Editing a minibinder against a Pseudomonadota DUF2247 protein

The target is a DUF2247 domain-containing protein from Pseudomonadota.

Target sequence: MIQAVFERIAKHGLTDWAVLLQGVCGIPSLLERLPTSCVENFANAELEKVAGNNPLLDVIVSLANDRDLPVSELCPQLQKMSEFQNADMQRARRIWRAVALEELLTNLDSDPLYGLIKLSEFWSSWEWPADAPLSMIPGAVTLPQHQYHSASNYDHVIHEHEQWLKDELAALNCRKAST

Starting binder: MSEEEREEELKRLARVAKRQQKLLEKIQERINELENNPDASTEQVVDLFNLYVRLKAAFDKRFRRKLRRLRR

A model of the two together, with the target as the first chain:
Amino acid sequence: MIQAVFERIAKHGLTDWAVLLQGVCGIPSLLERLPTSCVENFANAELEKVAGNNPLLDVIVSLANDRDLPVSELCPQLQKMSEFQNADMQRARRIWRAVALEELLTNLDSDPLYGLIKLSEFWSSWEWPADAPLSMIPGAVTLPQHQYHSASNYDHVIHEHEQWLKDELAALNCRKAST
Amino acid sequence: MSEEEREEELKRLARVAKRQQKLLEKIQERINELENNPDASTEQVVDLFNLYVRLKAAFDKRFRRKLRRLRR
């Protein structure tokens, strides 16, 4: 699951050291940990474009070649790289959330009951943020339960999430360009 | 360490060394391209040369360390 989400993040061009730090070292909303081979692959790609005077070159080399480092040694190095790059930890959290939602929507159950439960569980795991889609804000929707679980409401909720996702990914790409 | 484990580690070491050599060759090719480009600055060439030297030193140091482990 988490590696598929990470591959989607990479496809969007949104990978940075903060994204790797959160995937490997964890945040509450991510139930799995990213394999350390993903760090190795990213570090090798970074070595092709790093400046010759980069003071953290040895850290990148270690991350690129030491697949078997324990998390206790790996996480401080990822933290150091994130700080050097001035990587935005809140943006990285939003990247994980947005792309995890994209993966969920791609695999969502056609049955409205199970699909709506999965969407609710997703937003619960991300602590019901104020910027969630309207249908996921407590008290915002006042449909009778049979109508809430209808196919037409489910289609509406899915479309709402797809639009939310489009807007969120656009915002994340725009902030990347401001540096 | 068993004979099979030693052989697998040697194969891994060879794969890493090959990847490292390809990276150094790529950097060398970029240096050669810049040296033949009249629009390239000396700073660009020095930057890539410094990268090459530092990477080669780091790769050689790590290679020697791993060979010592295999002799134990």

All structures and binding outcomes here are computed predictions, with nothing measured at the bench.

Q: In the binder's second helix, Leu55 rests against target Leu57. Is L55V worth synthesizing for tighter binding?

A: No, it is predicted to bind far worse, and no reliable pose emerges. Valine is shorter and less suited to helices, so it may fail to reach the target's leucine.

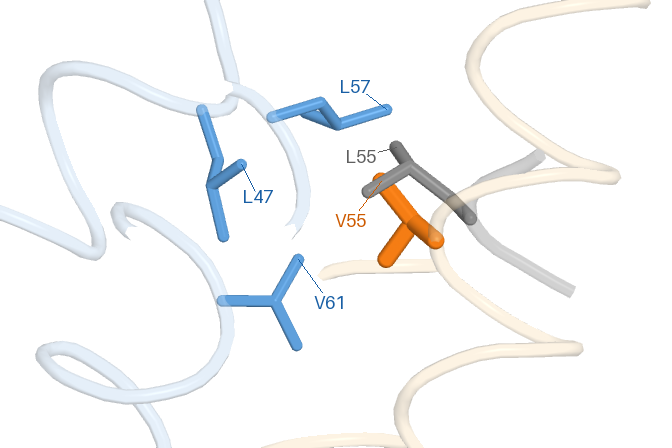
L55V near target Leu47, Leu57 and Val61, with the old side chain gray, the new one orange and target residues blue. These views use one predicted model apiece and draw its polar contacts as dashes; the discussion ignores those that don't recur across predictions.

Q: In the first helix, Arg19 forms a salt bridge with target Glu40 and hydrogen bonds with Asn44, Asn65 and the Ala64 backbone. Leu23 packs against target Leu47 and Glu48. Do R19L and L23A improve recognition?

A: No, predicted recognition worsens sharply, leaving the pose uncertain. Leucine cannot make arginine's polar bonds and alanine offers little packing, but either edit could be responsible.

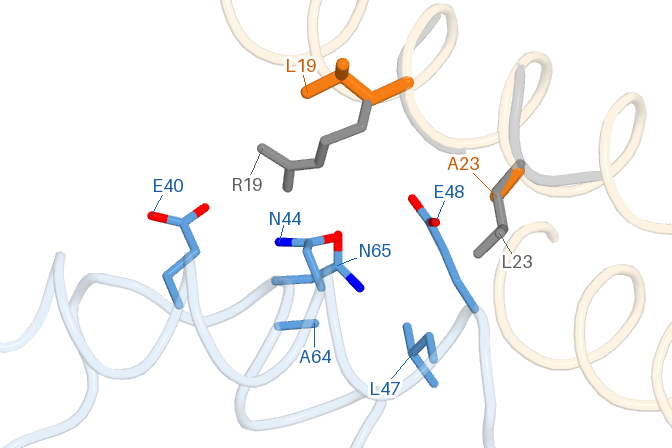
R19L and L23A laid onto the earlier pose, near target Glu40, Asn44, Leu47, Glu48, Ala64 and Asn65.

Q: Arg54, in the second helix, hydrogen-bonds to the backbone of target loop residues Gly52 and Asn54 and lies against Leu57. Is binding preserved, improved or reduced following R54E?

A: Greatly reduced in the prediction, with no dependable pose. Glutamate cannot donate hydrogen bonds to backbone carbonyls, as arginine probably does here.

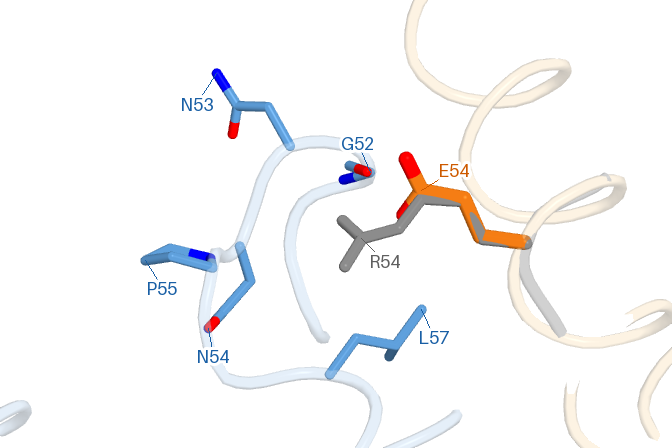
R54E laid onto the earlier pose, beside the target loop from Gly52 to Leu57.

Q: Binder Gln20 hydrogen-bonds to target Asn65, which Arg19 also holds. Is a variant with R19D and Q20E worth making?

A: No, it is expected to bind much worse and finds no convincing placement. Added negative charge near target Glu40 may be repulsive, though the edits' effects cannot be separated.

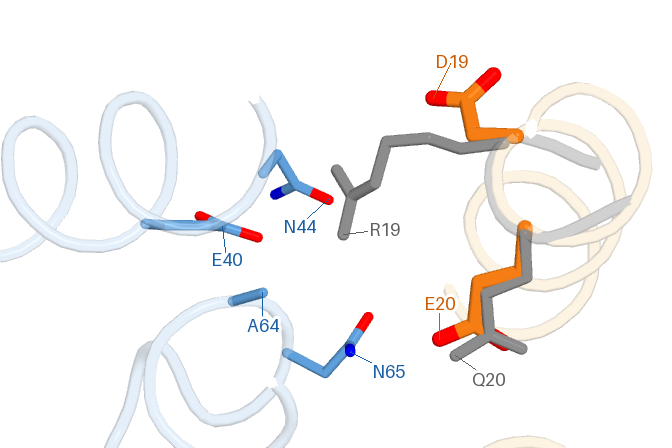
R19D and Q20E laid onto the earlier pose, near target Glu40, Asn44, Ala64 and Asn65.

Q: In the second helix, Asp47 hydrogen-bonds to the target's Gly52 backbone, while Leu55 touches target Leu57. Do D47N and L55H confer better recognition?

A: No, modelled recognition is far poorer, and the complex is uncertain. Polar histidine may suit the hydrophobic contact badly, but D47N could contribute too.

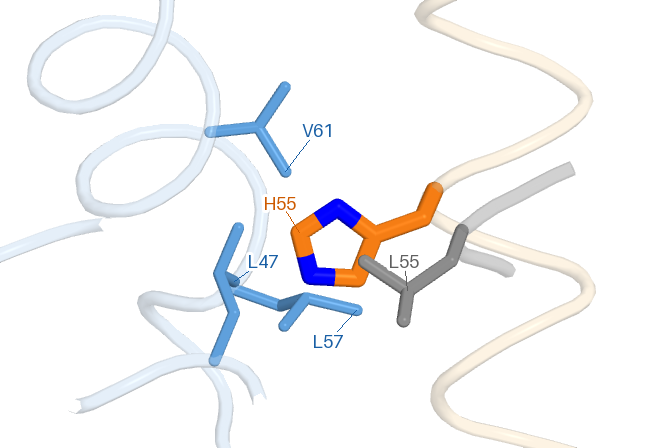
L55H laid onto the earlier pose, near target Leu47, Leu57 and Val61.

Q: Lys26, in the first helix, makes a salt bridge with target Glu48. How does binding fare after K26H?

A: Predicted binding drops steeply, with no trustworthy pose. Histidine is shorter and mostly neutral, so it probably cannot keep the charge pairing.

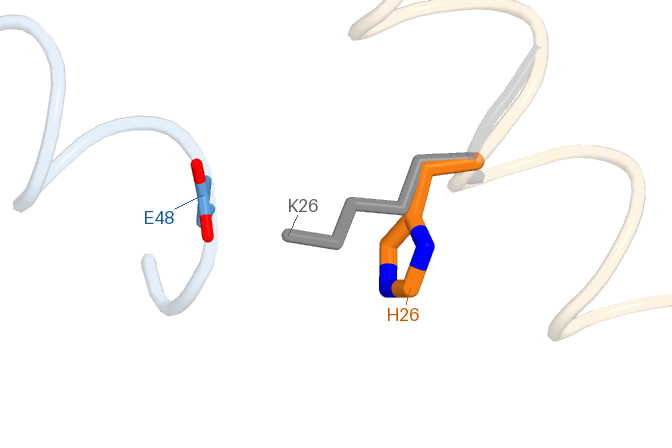
K26H laid onto the earlier pose, beside target Glu48.

Q: Binder Arg19 links target Glu40, Asn44, Ala64 and Asn65. Is R19N worth synthesizing?

A: No, it is predicted to bind far worse and lacks a reliable pose. Asparagine can hydrogen-bond, so polarity alone seems insufficient. Like the leucine and aspartate tried here, it lacks arginine's reach and positive charge.

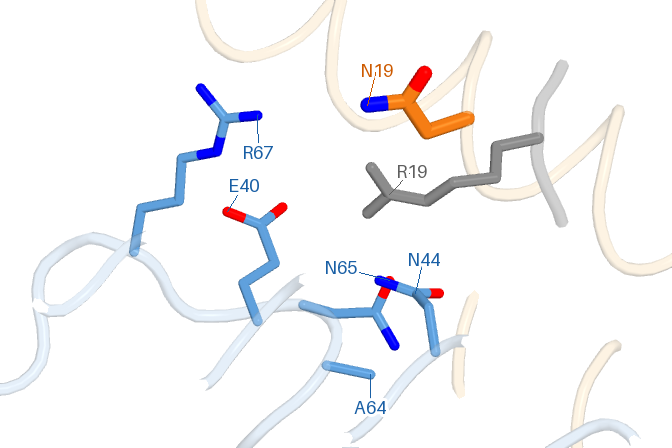
R19N near target Glu40, Asn44, Ala64, Asn65 and Arg67.

Q: Ala58, in the second helix, touches target Val61. Does A58L improve recognition?

A: Yes, predicted recognition improves. Leucine keeps the Val61 contact and extends to target Leu57 and Asp58, probably filling space that alanine leaves open. This becomes the best design so far.

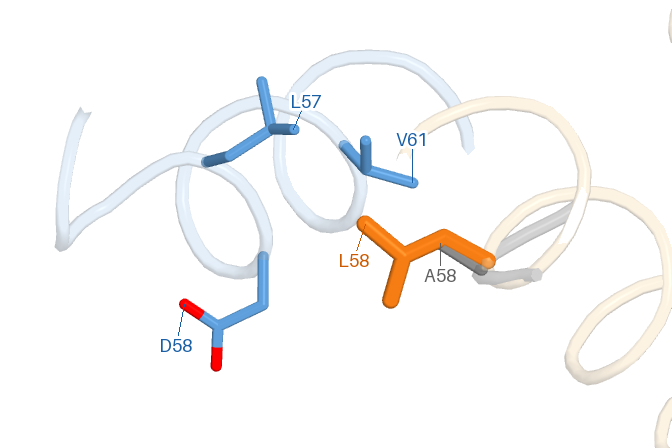
A58L against target Leu57, Asp58 and Val61.

Q: Binder Arg54 holds the target backbone at Gly52 and Asn54 and leans on Leu57. Is binding preserved, improved or reduced following R54T?

A: Heavily reduced in the prediction, with no clear placement. Since neutral threonine fares poorly just as glutamate does, the likely problem is losing arginine's long, hydrogen-donating side chain.

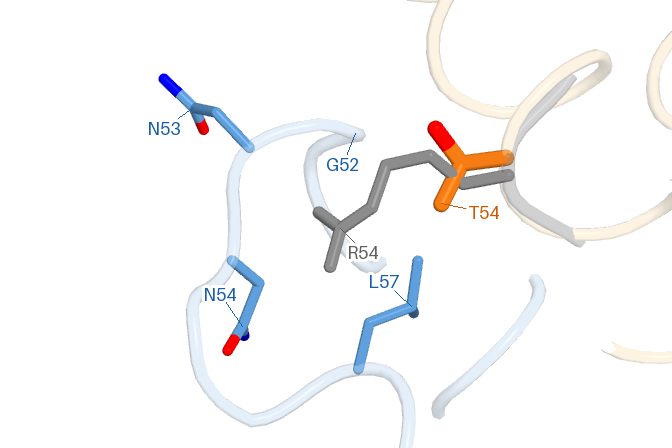
R54T near target Gly52, Asn53, Asn54 and Leu57.

Q: Asn50, in the second helix, hydrogen-bonds to the target's Gly52 backbone. Is N50T worth making for tighter binding?

A: Likely yes, as predicted binding improves. Threonine trades the hydrogen bond for packing against Gly52. Glycine leaves the backbone exposed, which may suit a compact neighbor. N50T joins A58L in the best design so far.

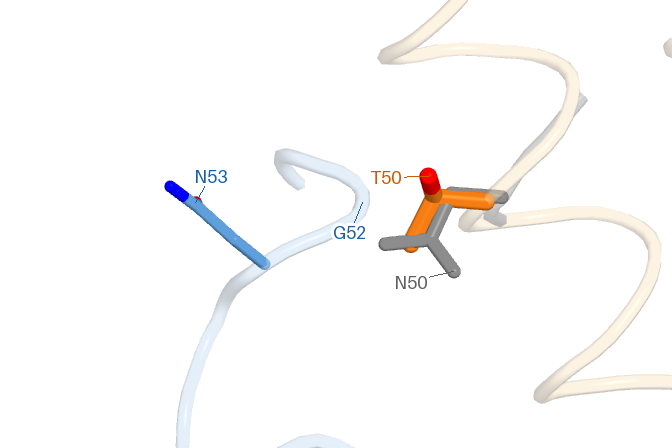
N50T beside target Gly52 and Asn53.

Q: Binder Leu23 sits against target Leu47 and Glu48. Does L23R confer better recognition?

A: No, predicted recognition is about the same. Arginine still packs against target Leu47, and adds hydrogen bonds to Asn44 and a salt bridge to Glu48. Binder Gln20 gains contacts too, but Lys26 and Arg30 lose their bonds to target Glu48, perhaps cancelling the benefit. Leucine stays.

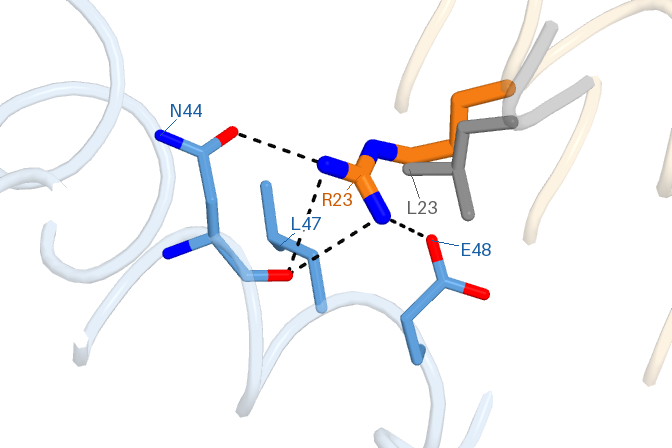
L23R near target Asn44, Leu47 and Glu48.

Q: Val16, in the first helix, only grazes target Asn65. What happens to binding after V16T?

A: It is preserved in the prediction. Similarly shaped threonine also just brushes Asn65, so its hydroxyl appears to add little. Binder Arg62 loses its packing against target Ser62 without evident cost. The edit is not kept.

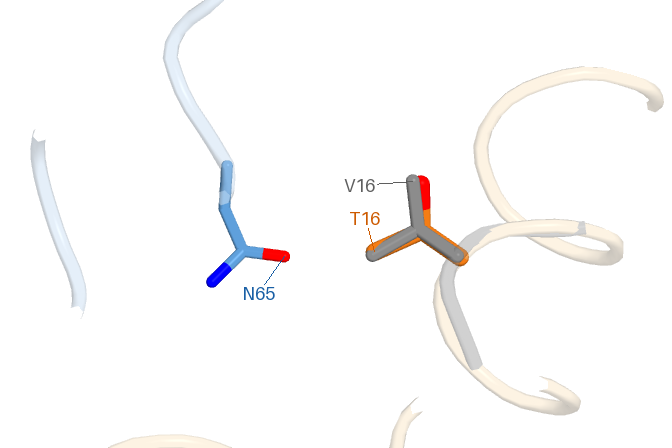
V16T beside target Asn65.

Q: Is L23Q, which replaces the binder leucine lying against target Leu47 and Glu48, worth synthesizing?

A: Probably not, as predicted binding looks unchanged. Glutamine gives up that packing for a hydrogen bond to target Asn44, apparently an even trade. Leu23 remains.

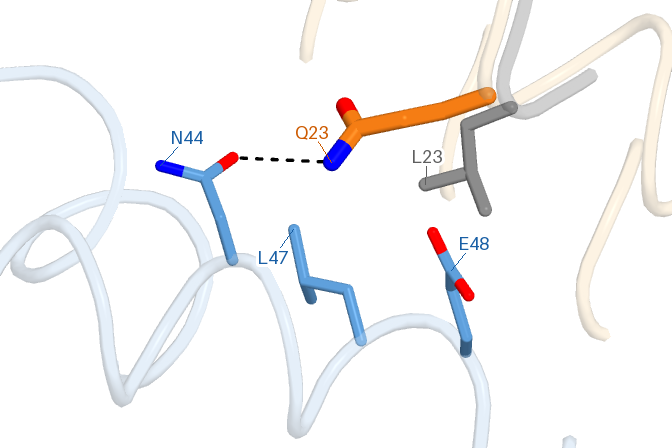
L23Q near target Asn44, Leu47 and Glu48.

Q: Binder Thr50 touches target Gly52, and binder Leu58 meets target Leu57, Asp58 and Val61. Do T50H and L58Y improve recognition?

A: No, modelled recognition worsens greatly, with no dependable pose. Either ring might crowd a spot that suits a smaller side chain, and this round cannot tell which. Both edits are dropped.

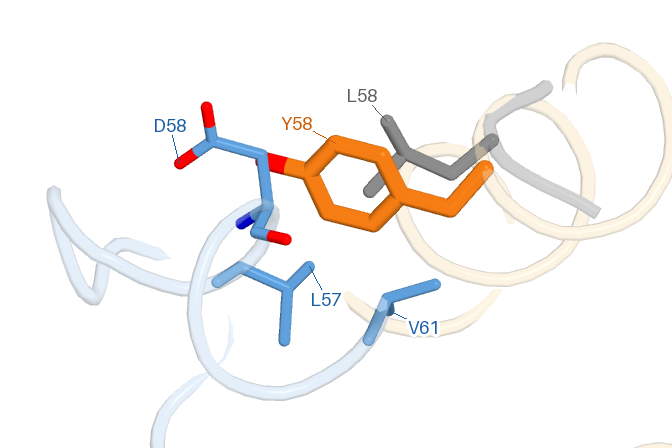
L58Y laid onto the earlier pose, near target Leu57, Asp58 and Val61.

Q: Arg12, in the first helix, pairs with target Glu40 and bonds to the Asn65 backbone, but lies near the like-charged Arg67. Arg62, in the second, touches target Ser62 and pairs with Asp66. Is binding preserved, improved or reduced following R12Y and R62F?

A: Improved, according to the prediction. Tyr12 hydrogen-bonds to the backbone of target Asn65 and Arg67 and packs against Arg67, while Phe62 lies against Asn65 and Asp66. Binder Glu9 gains a salt bridge to target Arg67 and binder Gln20 packs against target Asn65, although the binder's Arg15 now sits near that same arginine. Aromatic packing may outweigh the lost salt bridges, but neither edit can be credited alone. Both enter the best design so far.

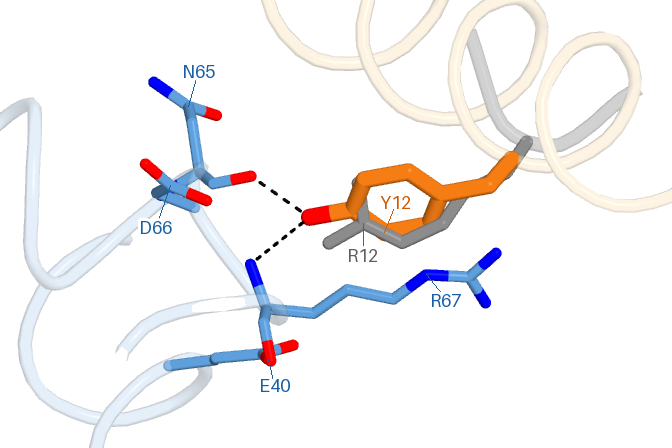
R12Y near target Glu40, Asn65, Asp66 and Arg67.

Q: Binder Leu23 still contacts target Leu47 and Glu48. Is L23Y worth making?

A: No, it is predicted to bind far worse. Tyrosine keeps those contacts and adds packing and hydrogen bonds with target Asn44, so the local contacts do not explain the drop. Elsewhere, binder Glu9, Gln20 and Arg30 lose contacts with target Arg67, Asn65 and Glu48, respectively. Perhaps the rigid ring shifts the helix where flexible arginine and glutamine can adapt. Leucine stays.

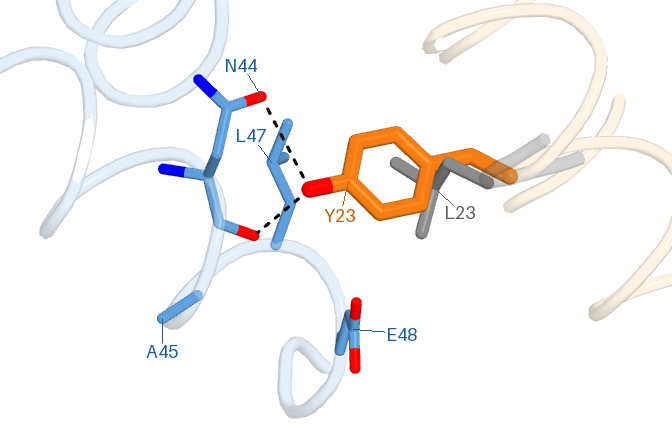
L23Y near target Asn44, Ala45, Leu47 and Glu48.

Q: Glu9, in the first helix, pairs with target Arg67 but sits near the like-charged Asp68. Arg65, in the second, pairs with target Asp66. Do E9D and R65M improve recognition?

A: No, predicted recognition is essentially unaffected. Neither new residue keeps a lasting contact, and binder Gln20 stops packing against target Asn65. These salt bridges may contribute little, or relief from the Asp68 repulsion may offset their loss. Neither edit is kept.

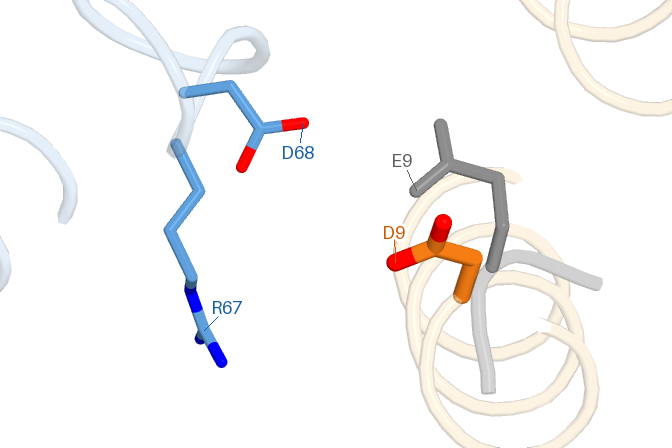
E9D near target Arg67 and Asp68.

The best design overall carries R12Y, N50T, A58L and R62F. It is predicted to bind far better than the starting binder, with a confidently modelled interface.

Final binder: MSEEEREEELKYLARVAKRQQKLLEKIQERINELENNPDASTEQVVDLFTLYVRLKALFDKFFRRKLRRLRR

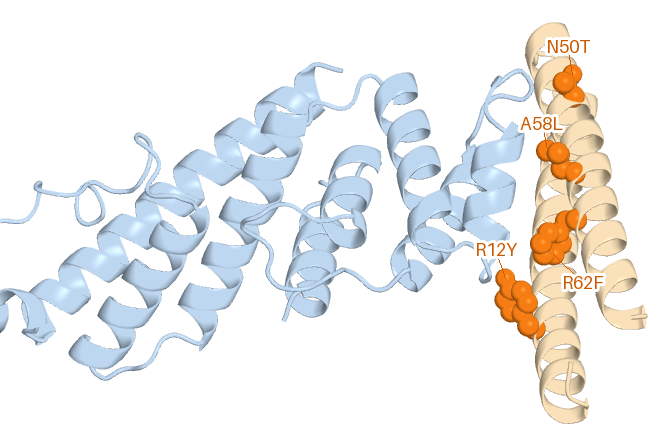
The final complex, with the target pale blue, the binder pale orange and side chains that differ from the start as orange spheres.

The predictions favor long, positively charged side chains at binder positions 19, 26 and 54: Arg19 for target Asn44, Ala64 and Asn65, Lys26 for target Glu48, and Arg54 for the backbone of the target's Gly52 loop. They favor leucines at binder positions 55 and 58 against the hydrophobic patch of target Leu57 and Val61, and a compact threonine at 50 against target Gly52. Binder Tyr12 and Phe62 are favored as a pair along the target stretch from Asn65 to Arg67.

Binder position 23 accepts leucine, arginine or glutamine, and 16 accepts valine or threonine. The predictions argue against shortening or neutralizing residues 19, 26 and 54, and against valine at 55 or tyrosine at 23. Histidine at 50 or 55 and tyrosine at 58 also call for caution, although each is tested only alongside another edit.